The target is an AraC family ligand binding domain-containing protein from Pseudomonas, possibly a single domain of it.

Target sequence: MPPKGHEKIVRRSIPGLPSLPRPVYGRTESLPNRALTRRHSHPWVQLSYAIAGVLEIQTSGGRFIAPPQRAVWIPAGVPHRVFSSPRTEMRSLYLDCSVTTWAAPDSCQVLAVSSLLRELIRAFSELPVEYVEDSADGRLAQVLLDQLAAAPQLDLMLPLPHDVRRRALDRSQPAPPEPAP

Starting minibinder: RELTDAEKRAAFDEDFGSSADIRARFGLSEDQLQELVDLQAAIVAENPNSIYPGEDIIILPDPAAAQ

Predicted complex (target, then binder):
Amino acid sequence: MPPKGHEKIVRRSIPGLPSLPRPVYGRTESLPNRALTRRHSHPWVQLSYAIAGVLEIQTSGGRFIAPPQRAVWIPAGVPHRVFSSPRTEMRSLYLDCSVTTWAAPDSCQVLAVSSLLRELIRAFSELPVEYVEDSADGRLAQVLLDQLAAAPQLDLMLPLPHDVRRRALDRSQPAPPEPAP
Amino acid sequence: RELTDAEKRAAFDEDFGSSADIRARFGLSEDQLQELVDLQAAIVAENPNSIYPGEDIIILPDPAAAQ
């Protein structure tokens, strides 16, 4: 163990999930200092949210800054990486695609987080991971989903540091291949 | 197979973005940046398929010294 006050880089490993335990899965992380994740993707939707502190989410299309009034909606399969400020309280959600059919399937969005949505996220994140779906806990999850679907979308994507050069190269290339049938 | 230093830096860029930007953003020394590069390479080696390899949150030390 590194000594206090001389601590090295700390790895906090969270095992991969083969599937979500419930249609909505809340993850809570208290980050004592600045943190980052590897670029990764997964077959479920992610809402990246910090109830305290600031998150920055980077994708191939741009980057998004999320103080507690905002959350970043990351569709299933979209590669992303996350950076945090010191003393960040993450309250991220992972959502099955079957309960998020109202959302755009392939682009990140910034959502405005109302006081109601924030408190729903906070309360939901305190539930057991395998909450009883046919109960008040499941109804809380349903209200949370309703509020996510209703949250205002904000156009707050920022360019990546090299986007000017990359956009020039991209304009010289044809459109991406047609999607598979 | 073993990556060259250039290949490690390119893989680092894919995961975290420019190493220069990361060093500047987090105030890392050269030794700390190299530790991060080496940690990323070790994480990749544990799960070379990257669909959902598990989540590693990497927490950087407090540069203001916690002593």

All structures and binding effects described here are inferred by computation, not measured.

## Variant 1: A11K

Ala11, in the binder's first helix, has no steady contact with the target. What does A11K do?

Result: The change is computed to be unfavorable, so the starting design remains the incumbent. Lys11 finds no steady partner either, and the binder shifts, bringing its Phe16 against target Pro159 and Pro161. Added positive charge may suit this arginine-rich site poorly.

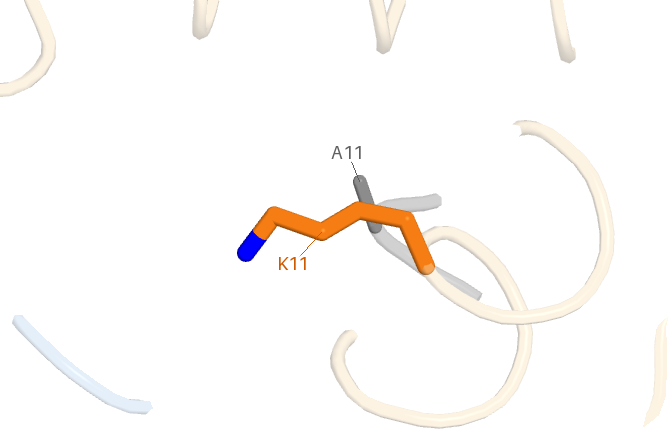
A11K, with the old side chain gray and the new one orange; target residues, blue in these close-ups, are too distant to be drawn. These views use one predicted model apiece and draw its polar contacts as dashes; only those that persist from model to model count as bonds in the text.

## Variant 2: D15R

Binder Asp15, in the same helix, forms a salt bridge with target Arg38 and a backbone hydrogen bond with Arg39. How does D15R fare?

Result: A weaker binder is expected, and the change is dropped. In a shifted pose, Arg15 rests on target Pro161, near the like-charged Arg63. Reversing the charge probably turns attraction to Arg38 into repulsion.

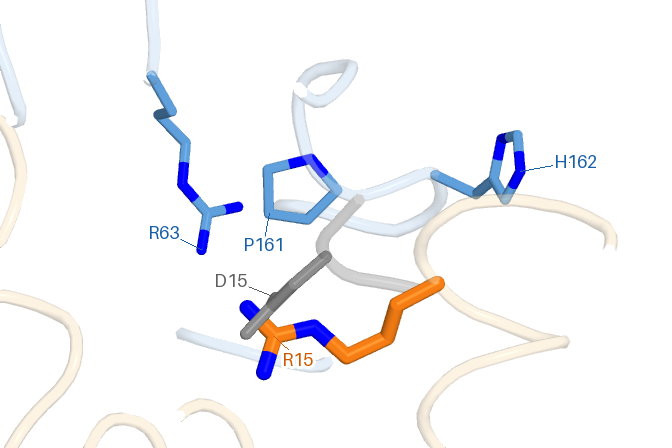
D15R with target Arg63, Pro161 and His162.

## Variant 3: Y52N

Tyr52, in a binder loop, lies against target Pro43. What follows from Y52N?

Result: This is computed to be favorable and becomes the incumbent. The pose shifts, and Asn52 hydrogen-bonds to the backbone of target Leu17 and, through its own backbone, to Ser41, while contacting His42, Pro43 and Trp44. The smaller polar side chain may let the loop settle closer.

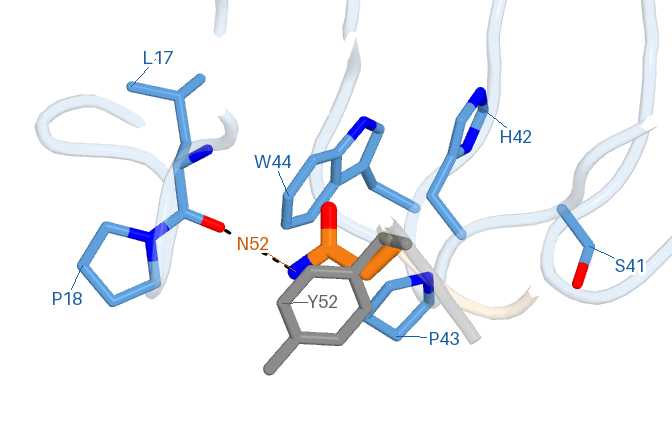
Y52N with target Leu17, Pro18 and Ser41 through Trp44.

## Variant 4: S18K + I59V

Binder Ser18, in a loop, grazes target His162. Ile59, in the binder's strand, pairs its backbone with target Val10 and packs against Pro32 and Asn33. What happens with S18K + I59V?

Result: The variant is expected to be a much weaker binder, and neither change is kept. It docks differently, with Lys18 lacking a steady partner and Val59 only brushing target Ser41. Added charge or reduced strand packing could be responsible, but their effects cannot be separated.

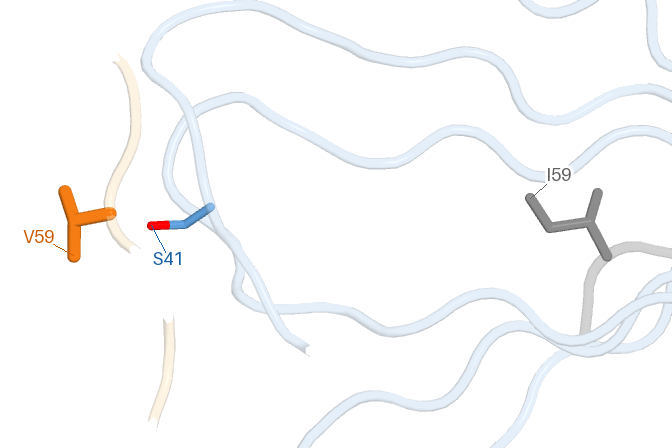
I59V with target Ser41.

## Variant 5: L39V + Q40N

In the binder's third helix, Leu39 leans on target Arg11, while Gln40 makes no steady contact. How does L39V + Q40N compare with the incumbent?

Result: The pair is computed to be favorable and is carried forward alongside Y52N. Val39 lightly touches target Ile9 and Arg11, and Asn40 brushes Arg38. Binder Glu35 and Leu36 now reach Ile9, and Ile43 reaches Arg38, although some loop hydrogen bonds disappear, including Asn52's to Leu17. Shorter side chains may seat the helix more closely, but neither change can be credited alone.

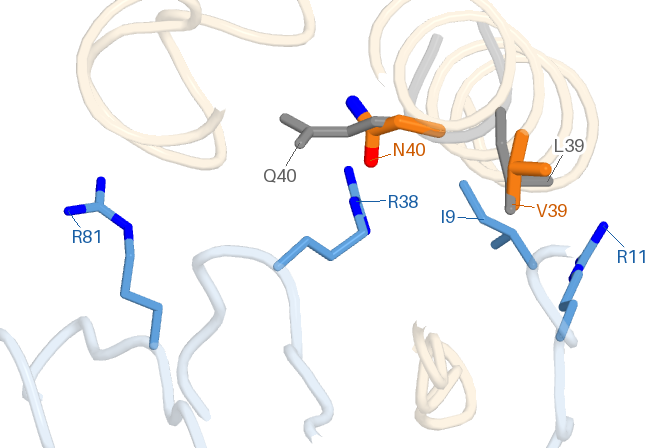
L39V + Q40N with target Ile9, Arg11, Arg38 and Arg81.

## Variant 6: S50G

Binder Ser50, in a loop, has no steady target partner in the incumbent. Does S50G matter?

Result: Weaker binding is expected, so serine stays. Gly50 also makes no steady contact, and elsewhere binder Asp21 approaches the like-charged target Asp163. Glycine may loosen the loop, though the contacts offer no clear explanation.

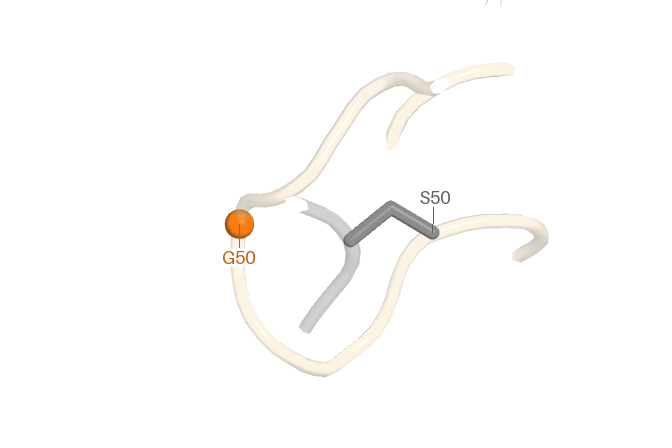
S50G, with no target residue near enough to be drawn.

## Variant 7: I51E

Next along that loop, binder Ile51 just brushes target Ser41. What is the effect of I51E?

Result: It is computed to be strongly unfavorable and is discarded. The binder takes a different pose, in which Glu51 has no steady target contact. So light an original contact hardly explains the loss; the hydrophobic side chain may help shape the loop.

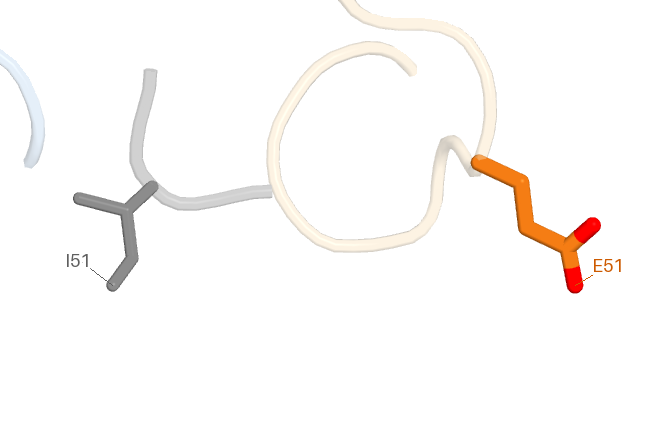
I51E, with no target residue within drawing range.

## Variant 8: L60K

Just past the binder's strand, Leu60 nestles against target Ile9, Arg34 and Leu36, and shares a backbone hydrogen bond with Arg34. How does L60K fare?

Result: A far weaker binder is expected, and the incumbent stands. The variant cannot be placed reliably on the target. Lysine would presumably bring a charge into a largely hydrophobic patch, beside an already positive arginine.

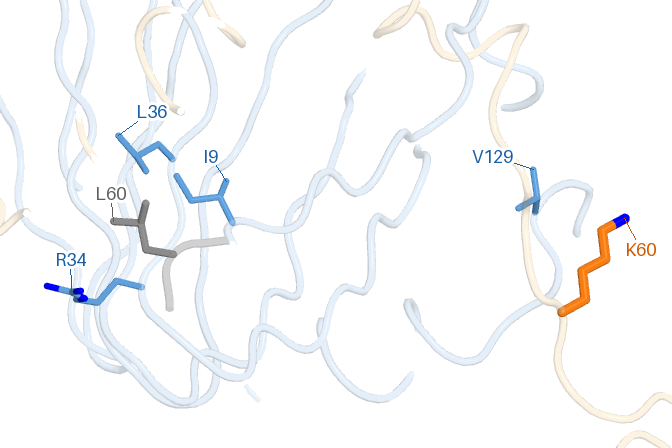
L60K laid onto the earlier pose, with target Ile9, Arg34, Leu36 and Val129.

## Variant 9: S18D

In the incumbent, the binder's loop residue Ser18 has no steady target contact. What does S18D bring?

Result: The change is computed to be unfavorable and is not kept. Asp18 gains no steady partner, while backbone hydrogen bonds from binder Asp15 to target Arg39 and from Glu55 to Ile14 are lost. The local contacts do not explain why.

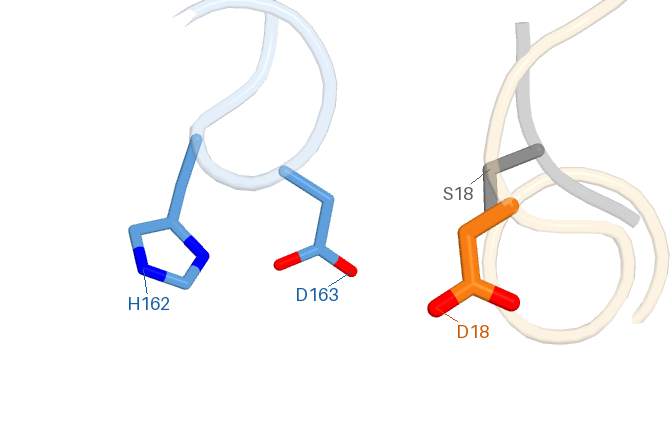
S18D with target His162 and Asp163.

## Variant 10: F26H

Phe26, in the binder's second helix, packs against target Arg34, Leu36 and Phe83, and hydrogen-bonds to Arg34 through its backbone. What happens with F26H?

Result: This variant is expected to be a weaker binder, so phenylalanine stays. His26 keeps the hydrogen bond but loses the packing. Its smaller, more polar ring probably covers this hydrophobic surface less well.

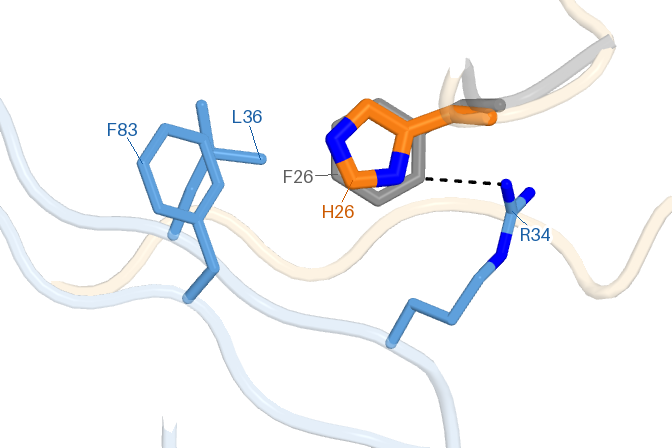
F26H with target Arg34, Leu36 and Phe83.

## Variant 11: I57W

Ile57, in the binder's strand, pairs its backbone with target Arg12 and contacts Ile14, Glu29 and Leu31. How does I57W compare?

Result: The computed effect is unfavorable, leaving the incumbent in place. Trp57 keeps the pairing and extends to target Ala35, Leu36, Thr37, Val82 and Met90, but leaves Ile14. Meanwhile, binder Glu14 and Asp15 lose their bonds to target Arg39, and Phe16 leaves Thr37. The bulky indole may gain its contacts at the first helix's expense.

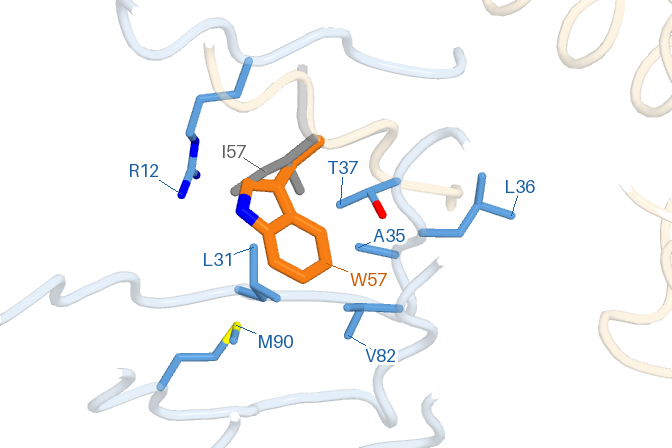
I57W with target Arg12, Leu31, Ala35, Leu36, Thr37, Val82 and Met90.

## Variant 12: F26L

Binder Phe26 still rests on target Arg34, Leu36 and Phe83. What follows from F26L?

Result: Binding is expected to be much weaker, and the change is dropped. No dependable pose emerges. Together with the histidine result, this suggests that the position needs a broad, flat, nonpolar ring, and that hydrophobicity alone is insufficient.

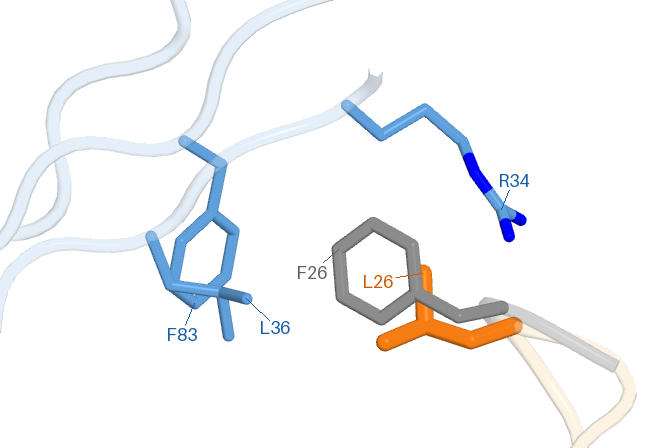
F26L laid onto the earlier pose, with target Arg34, Leu36 and Phe83.

## Variant 13: D15E

Binder Asp15 forms a salt bridge with target Arg38, and its backbone hydrogen-bonds to Arg39 and Arg81. What does D15E do?

Result: A stronger binder is expected, and D15E joins the incumbent. Glu15 forms salt bridges with both Arg38 and Arg81, and packs against Arg38 and Arg39. Binder Phe16 also meets Arg81, though Glu14 loses its salt bridge to Arg39. The extra methylene likely carries the negative charge farther into the arginine cluster, consistent with the opposite outcome for D15R.

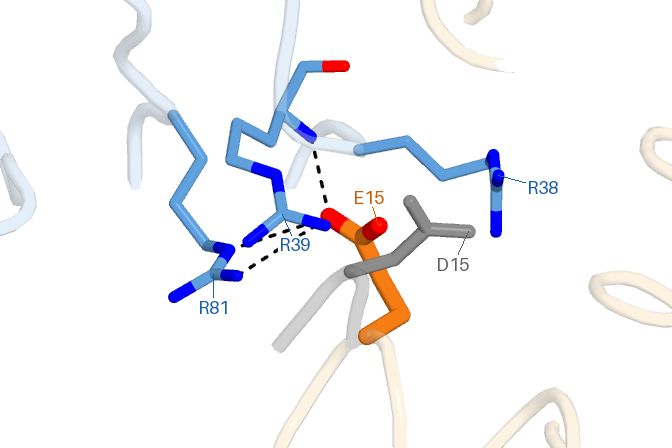
D15E with target Arg38, Arg39 and Arg81.

## Variant 14: P63Y

Pro63, in the binder's C-terminal loop, rests against target Arg34. What is the effect of P63Y?

Result: The change is computed to be roughly neutral, and proline is retained. Tyr63 only skims Arg34, and binder Phe26 loses contact with target Leu36. This position probably contributes little through its side chain.

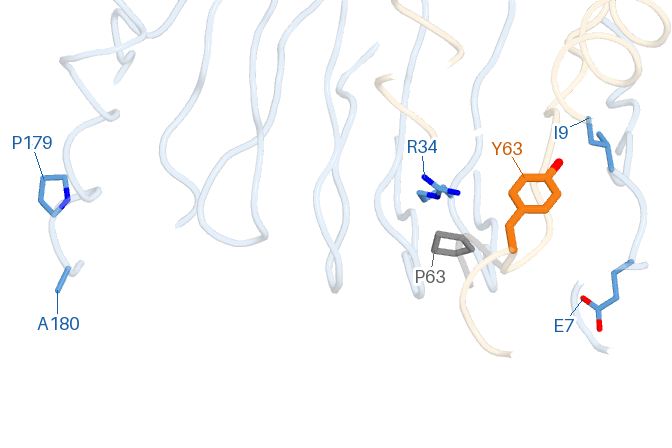
P63Y with target Glu7, Ile9, Arg34, Pro179 and Ala180.

## Variant 15: I57F

Binder Ile57 pairs with the backbone of target Arg12 and lies against Ile14 and Glu29. How does I57F fare?

Result: Binding is expected to be about the same, so isoleucine stays. Phe57 preserves those contacts and adds target Leu31, Thr37 and Met90. The pocket seems to accommodate a phenyl ring better than an indole, without rewarding the extra bulk.

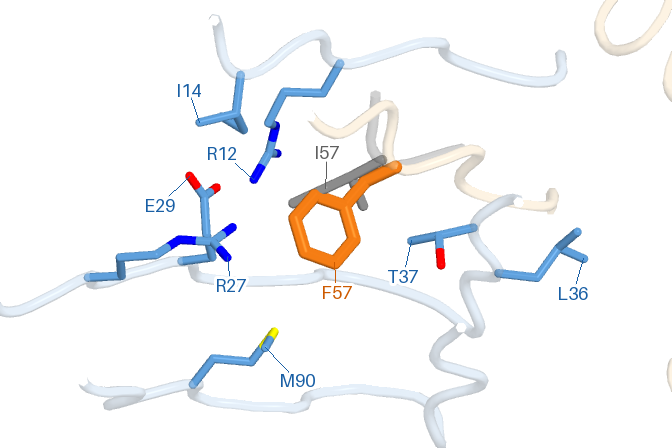
I57F with target Arg12, Ile14, Arg27, Glu29, Leu36, Thr37 and Met90.

## The overall best design

The best design is variant 13, carrying D15E + L39V + Q40N + Y52N. It is expected to be a much stronger binder than the start, and its interface is predicted with confidence.

Final sequence: RELTDAEKRAAFDEEFGSSADIRARFGLSEDQLQELVDVNAAIVAENPNSINPGEDIIILPDPAAAQ

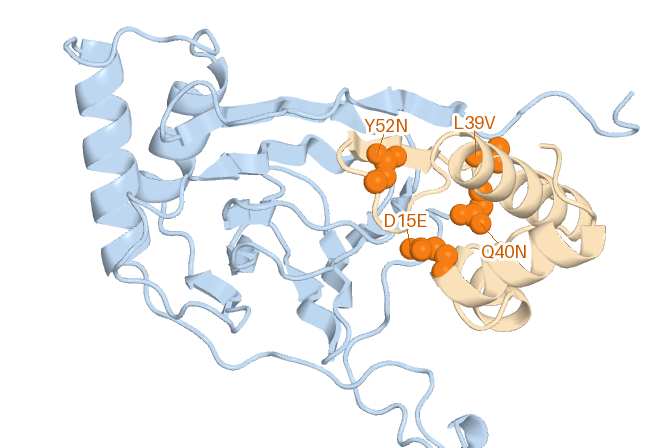
The final complex, with the target pale blue, the binder pale orange and the changed side chains as orange spheres.

## What this target wants

The predictions favor a binder strand at positions 55–59 whose backbone bonds to target Val10, Arg12, Ile14 and Leu36, with isoleucine or phenylalanine at 57. Binder Phe26 and Leu60 supply hydrophobic packing around target Arg34 and Leu36, and Ile51 is best preserved.

Acidic side chains are favored where they reach arginines, notably binder Glu15 at target Arg38 and Arg81. Binder Glu46 and Asp56 likewise pair with Arg11, though neither was varied. The shorter Val39 and Asn40 are favored as a pair, as is asparagine over tyrosine at 52, although Asn52 is not a main contact in the final model.

The predictions argue against positive charge at binder positions 11, 15 and 60, acids at 18 and 51, glycine at 50, tryptophan at 57, and histidine or leucine at 26.